# An antibody against formate dehydrogenase

A lone histidine sits on a helix of our target, formate dehydrogenase from Methylophaga aminisulfidivorans, and the starting antibody Fv gathers a heavy-chain loop around it. Every structure and outcome here is a computational prediction, and none comes from an assay.

Target sequence: MSLNQVETLVKMLNQITANNTAYETNEAAERVANHITRFWARSMKEDLQEYVEAGGDDLSPVSEMAANIVINNMKEKTPATA

Starting design: VH: QVQLQESGPGLVKPSETLSLTCTVSGGSVSDGNYLWGWIRQPPGKGLEWIGSIDSNGVTLYNPSLKSRVTISVDTSKNQFSLKMNSMTAADTAVYYCARQKGYDDDDDNFYAGLPFDYWGQGTLVTVSS VL: QSALTQPPSVSGAPGQRVAISCTGSSANIDARVAVHWYQQLPRTAPKLLIYGNDKRPSGVPDRFSGSQSGTSASLVITGLQPEDEADYFCQSHDLSLNARVFGTGTKVTVL

Backbone model:
Amino acid sequence: MSLNQVETLVKMLNQITANNTAYETNEAAERVANHITRFWARSMKEDLQEYVEAGGDDLSPVSEMAANIVINNMKEKTPATA
Amino acid sequence: QVQLQESGPGLVKPSETLSLTCTVSGGSVSDGNYLWGWIRQPPGKGLEWIGSIDSNGVTLYNPSLKSRVTISVDTSKNQFSLKMNSMTAADTAVYYCARQKGYDDDDDNFYAGLPFDYWGQGTLVTVSS
Amino acid sequence: QSALTQPPSVSGAPGQRVAISCTGSSANIDARVAVHWYQQLPRTAPKLLIYGNDKRPSGVPDRFSGSQSGTSASLVITGLQPEDEADYFCQSHDLSLNARVFGTGTKVTVL
């Protein structure tokens, strides 16, 4: 995963959440997470998960909330094995 | 079969707001598998994406236009709409509404680039001083 | 920068092969960003012709084919027919802008 790809992901997510300021923060995060779950390719969602789990800190607060919801959805679909 | 139909005024005065509506039949704007988009084409020129909206109201906008554009969805009327303020002669174009389908499953390896699979007929909007 | 570059026009006789290039940058055409193609007959809306670089929707003849390599894509029409006379647009997504972007358009003329 290149640095350009990571910077692009962060910018895309922050732009989407910035367009949803009409909603309360938790509702905005849920709406954006549902959008990403349905309309982002699996490789994008996997790259987002890797970024967040590596301690990435350039996501806005709403974007971080949305990203965590997306990541939890991915884990429910492919549960971790021991 | 899904069909899309644009409606709204064909003439807008400079500095005023364009308001267009796309009515969907044979399908639903509430269907979470689709995005609903607006594209314009100045006479004799190419296509420019304006923005798209999902069934829950999440929007994507062309950065060059986003300060002037609002896209909304009305599930009760099965419609989605475009408002564009501060119109100028450069905004004279045919305006199309169109549908984009989401990925069929999580195995799609393309990062981005959903196509526009169904288009309305287009409506000419002239900005005349 | 924000548009994909296409030749303004190409021409061929009936039965010939024509190719239309679509040239972008690393931000909008690479192995991970799909390119789509649209046909626009005179005074009509665009119609999806090729999606996902090389896939044809139902009803599109197999004489239309697409490909992508590097920062370029190509639409090929074999067995050119008079009804193929139209404008053709490529489309991708620019990752830097987070925006759908279209090519400049190519007019195909059948001689």

Antibody residues carry H: or L: for the heavy or light chain and are numbered sequentially along each chain. Residues without a prefix are the target's.

That histidine, H35, hydrogen-bonds to H:D54 and lies against H:V58 and H:L60, all in CDR-H2. CDR-H1 and CDR-H3 meet F39, while CDR-L3 reaches T8, K11, M12 and Q15. Each trial mutates the running best, initially this design.

## The H35 and F39 face

Problem: H:L60 rests against I16 and H35. What does the larger ring of H:L60Y do?

Solution: Predicted binding is reduced, so leucine stays. Tyrosine keeps the packing and hydrogen-bonds to H35, while framework H:K66 bonds to N19. These gains leave the decline unexplained.

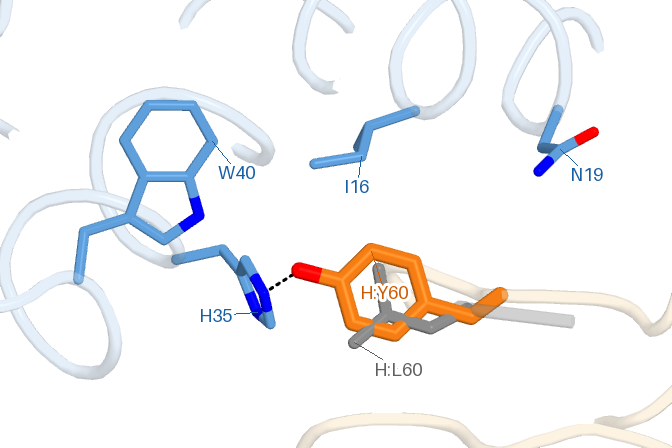
H:L60Y near I16, H35 and N19, with the old side chain gray, the new one orange and target residues blue. These views use one predicted model apiece and draw its polar contacts as dashes; the text counts only contacts that most of the models share.

Problem: H:L35 and H:L114 both lean on F39. How does H:L35G + H:F110L + H:L114K fare?

Solution: Predicted binding is essentially unchanged, and the set is dropped. Glycine hardly reaches F39, lysine finds no stable partner, and position 110 still only grazes A41. New contacts from H:V58 to V32 and H:T59 to N20 may compensate.

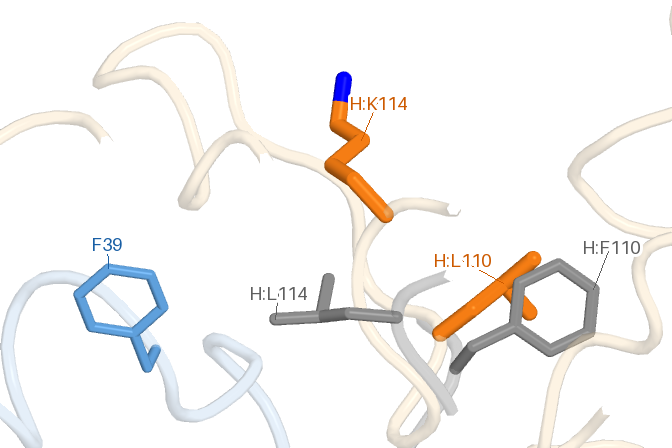
H:F110L and H:L114K beside F39.

Problem: In CDR-H2, H:T59 just brushes N19. What follows from H:T59K?

Solution: It is expected to help, and joins the running best. The lysine's backbone hydrogen-bonds to N20, the H:G57 backbone bonds to Y23, H:V58 meets V32, and H:K66 bonds to N19. The benefit plausibly comes from how the whole loop settles.

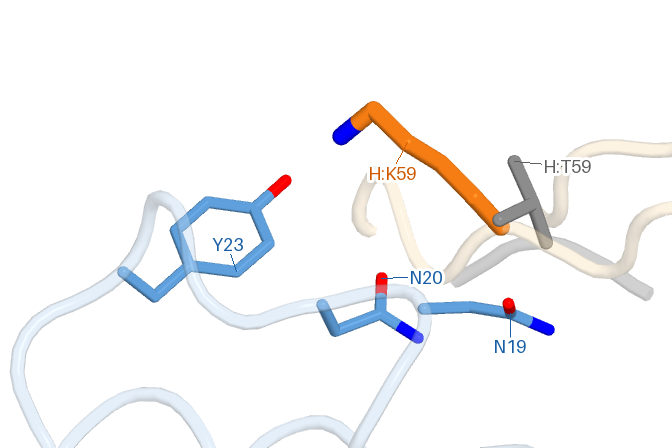
H:T59K with N19, N20 and Y23.

Problem: What happens around H35 and T8 with H:L35I + H:D54A + L:L95I?

Solution: Predicted affinity decreases, and we discard the set. H:I35 preserves packing on H35 and F39, but alanine cannot make the aspartate's hydrogen bond to H35. L:I95 keeps T8 and loses M12. Either loss could be responsible.

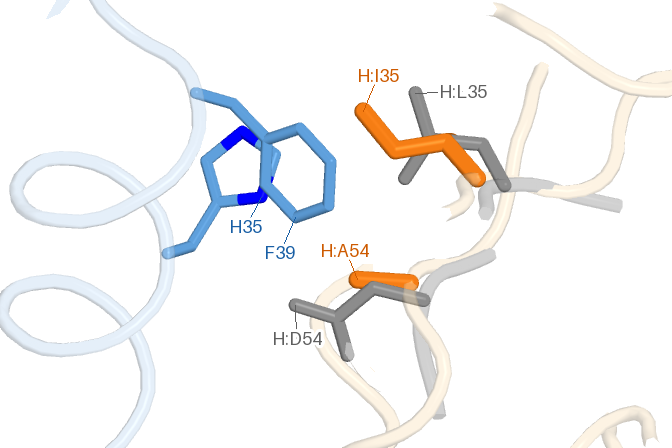
H:L35I and H:D54A beside H35 and F39.

## CDR-H2 and the N20 loop

Problem: H:K59L removes a positive charge. Does it matter?

Solution: The mutation is predicted to be harmless but brings no gain, so lysine remains. Leucine makes the same backbone bond to N20, suggesting that the charge is dispensable.

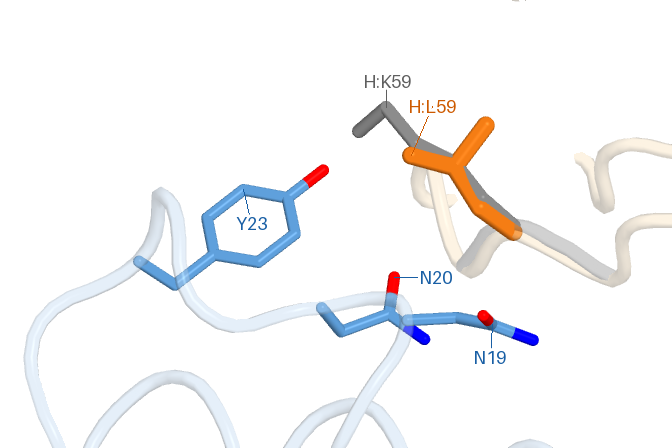
H:K59L near N19, N20 and Y23.

Problem: H:V58 nestles among R31, V32 and H35. What about H:V58E + H:K59H + L:R32S?

Solution: This set is expected to reduce affinity sharply and is rejected. The antibody shifts. Glutamate bonds to N20 and still meets H35, but leaves R31 and V32. Position 59 loses its bond to N20, H:G57 releases Y23, and H:L60 leaves I16 and H35. L:S32 makes only glancing contact. A charge in valine's snug place may be the trigger, though it is not tested alone.

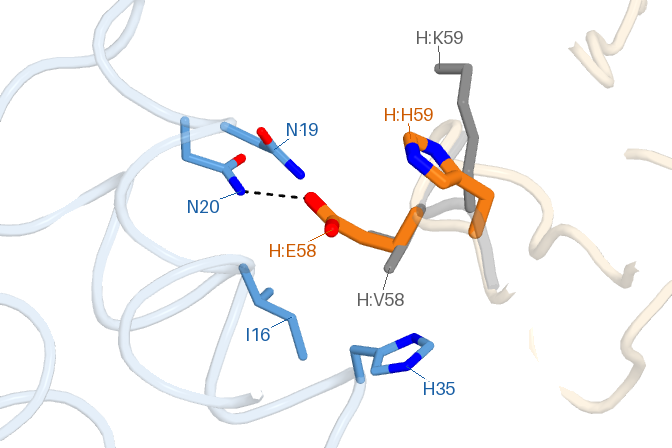
H:V58E and H:K59H near I16, N20 and H35, with the old binder laid onto the new pose.

## The edge at A41

Problem: All the positions in H:D108L + H:F110Y + L:H93Q only skim the target. Can they make a difference?

Solution: Predicted binding is improved, and this becomes the running best. H:L108 and H:Y110 barely reach A41, L:Q93 loses histidine's faint contact with M12, and L:R32 settles against Q5. These modest changes neither explain the gain nor single out one mutation.

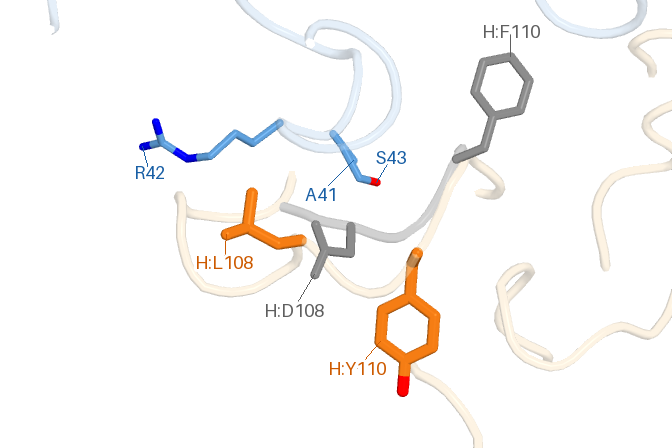
H:F110Y and H:D108L near A41, R42 and S43, with the old binder laid onto the new pose.

## Around H35

Problem: How does H:L60Y behave in this new background?

Solution: Predicted affinity falls steeply, and leucine stays. Tyrosine again retains I16 and H35 and adds a hydrogen bond to H35, but H:N56 loses its bond to N34. Perhaps the rigid ring strains the loop's fit.

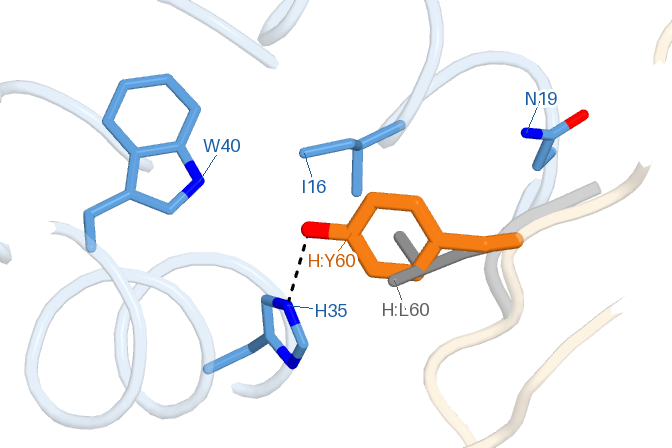
H:L60Y among I16, N19, H35 and W40.

Problem: What does H:D54T + H:K59L + L:L95V do?

Solution: It is predicted to be harmful and is set aside. Threonine rests on H35 without the aspartate's hydrogen bond, and both H:L35 and H:L60 slip off H35. H:L59 keeps N20 but lacks the bond lysine now makes to Y23, while L:V95 retains T8. Since H:K59L was neutral earlier, suspicion falls on the other two.

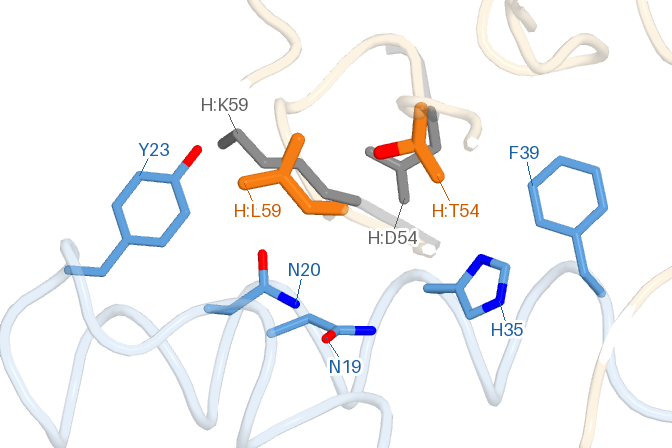
H:K59L and H:D54T with N20, Y23, H35 and F39.

Problem: H:L35F + H:D107S + L:R32Q offers F39 an aromatic partner and Q5 an amide. What is the result?

Solution: The combination is expected to hurt, so none of it is kept. Phenylalanine meets H35 and F39 as leucine did, position 107 stays out of steady contact, and L:Q32 trades packing on Q5 for a hydrogen bond. H:L60 loses H35, possibly crowded by the new ring.

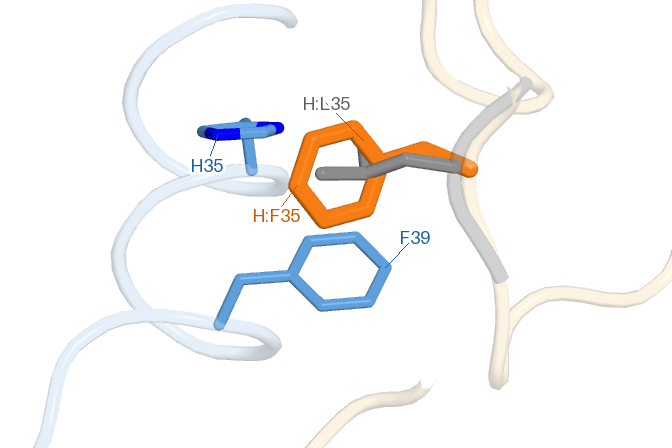
H:L35F against H35 and F39.

## CDR-H3 and its neighbors

Problem: What comes of H:Y34F in CDR-H1 together with H:Y103R + H:A112P in CDR-H3?

Solution: Predicted affinity increases, and all three enter the running best. Arginine lies against A41, where the tyrosine no longer had a steady contact. H:F34 and H:P112 remain peripheral, and H:L35 and H:L60 let go of H35. Proline may stiffen the loop usefully, but we cannot divide the credit.

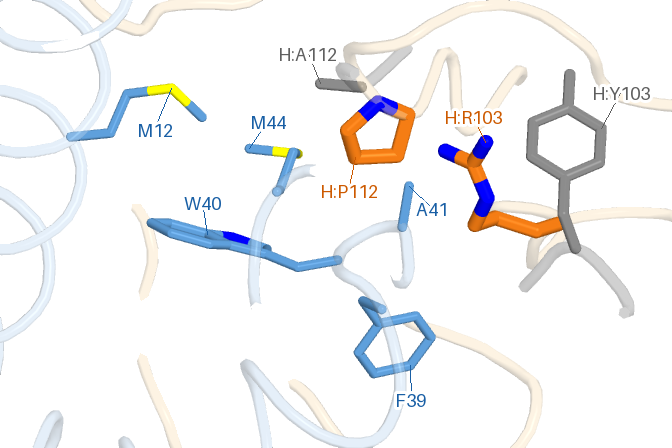
H:Y103R and H:A112P near F39, W40, A41 and M44.

Problem: H:Y111 lies on T8, M12 and M44. What does removing its hydroxyl with H:Y111F do?

Solution: Predicted binding is about the same, and tyrosine is retained. Phenylalanine covers the same residues, and H:L60 regains H35. The ring appears to be what this methionine-rich patch needs.

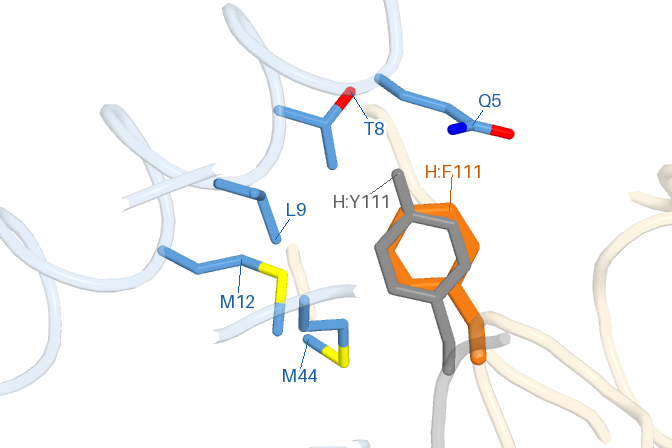
H:Y111F amid T8, L9, M12 and M44.

Problem: H:G32 bonds to R38 through its backbone. How does H:G32D + H:L35Y + L:R32S compare?

Solution: Predicted binding is reduced, and the running best stands. Aspartate replaces that bond with a salt bridge to R38, and tyrosine adds a hydrogen bond to H35 while keeping F39. However, L:S32 abandons Q5. That loss, or the cost of replacing a flexible glycine, may outweigh the new bonds.

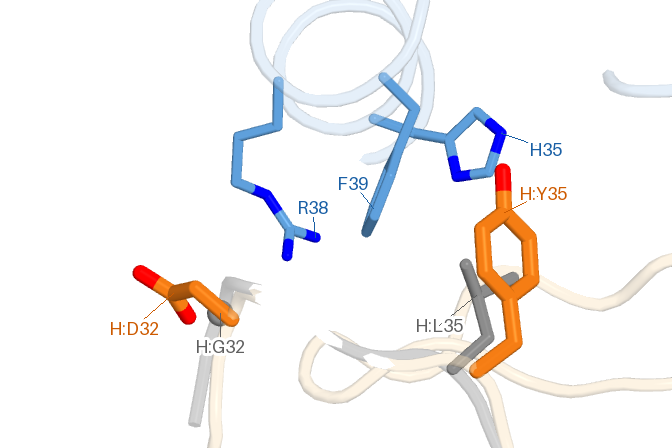
H:L35Y and H:G32D with H35, R38 and F39.

Problem: H:Y110 now lies against Q5, S43, M44 and D47, and hydrogen-bonds to D47. What does H:Y110F + H:P112A + L:R32F do?

Solution: It is expected to reduce affinity and is not adopted. Lacking the hydroxyl, H:F110 loses D47 and merely grazes M44. H:A112 has no steady contact, while L:F32 keeps Q5. Packing regained on H35 evidently does not make up the difference, though the cause is not isolated.

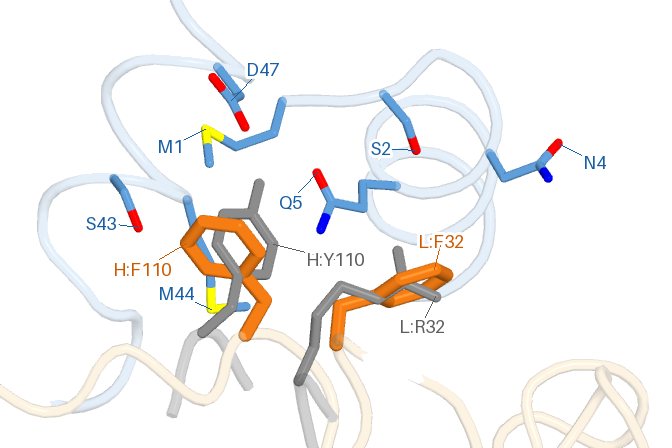
H:Y110F and L:R32F near Q5, S43, M44 and D47.

## Across the heavy-chain loops and CDR-L3

Problem: How does CDR-H2 respond to H:S55N + H:K59R + H:L60R?

Solution: Predicted affinity holds roughly level, so the set is left behind. Asparagine preserves serine's bond to R38, and H:R59 preserves those to N20 and Y23. H:R60 keeps I16 and adds packing and a hydrogen bond at H35. Its flexible chain may fit where tyrosine's ring struggled.

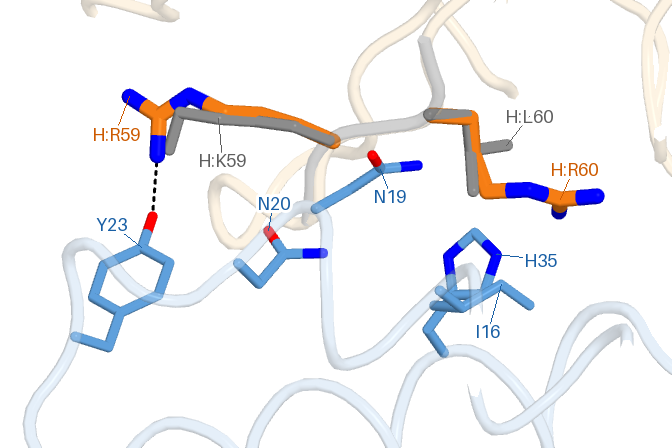
H:K59R and H:L60R with I16, N20, Y23 and H35.

Problem: What is the effect of H:Y110R + H:L114T + L:L97F?

Solution: Predicted binding is about unchanged, and the running best stays. Arginine gives up tyrosine's packing and bond to D47, threonine leaves F39, and L:F97 loses a backbone bond to Q15. H:R103 also leaves A41. In possible compensation, H:Y111 spreads onto Q5 and L9, and H:L60 regains H35. The contacts of H:Y110 therefore seem replaceable.

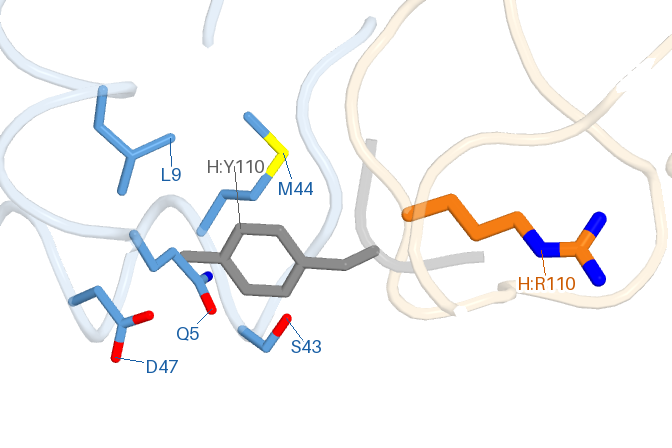
H:Y110R near Q5, S43, M44 and D47.

## What the target wants

The overall best carries H:Y34F + H:T59K + H:Y103R + H:D108L + H:F110Y + H:A112P + L:H93Q. Its predicted binding is greatly improved over the start, and its interface is modelled with confidence.

Final design: VH: QVQLQESGPGLVKPSETLSLTCTVSGGSVSDGNFLWGWIRQPPGKGLEWIGSIDSNGVKLYNPSLKSRVTISVDTSKNQFSLKMNSMTAADTAVYYCARQKGRDDDDLNYYPGLPFDYWGQGTLVTVSS VL: QSALTQPPSVSGAPGQRVAISCTGSSANIDARVAVHWYQQLPRTAPKLLIYGNDKRPSGVPDRFSGSQSGTSASLVITGLQPEDEADYFCQSQDLSLNARVFGTGTKVTVL

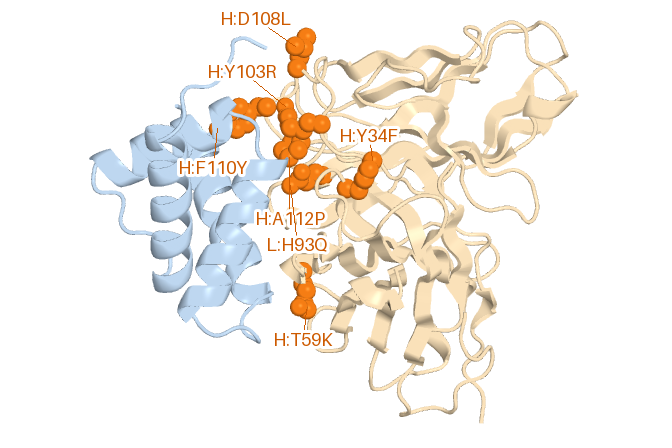
The final complex, with the target pale blue, the binder pale orange and side chains that differ from the start as orange spheres.

The predictions favor a closely seated CDR-H2: aspartate at H:54 to engage H35 and R38, a compact hydrophobic residue at H:58, and leucine at H:60 against I16. At H:59, lysine, leucine or arginine can present the backbone to N20. Only the preferences at H:59 and H:60 have support from single mutations.

In CDR-H3, they favor an aromatic ring at H:111 over M12 and M44 and, as a group, H:R103, H:Y110 and H:P112. The light chain covers the Q5 to Q15 helix with L:R32 and CDR-L3, including L:L95 on T8.

They disfavor tyrosine at H:60 most clearly. More tentatively, they discourage a charge at H:58, aromatic rings at H:35, and replacing H:D54, L:R32 or L:L95, all changes seen only in combinations. On this surface, an added hydrogen bond or salt bridge does not by itself raise predicted affinity.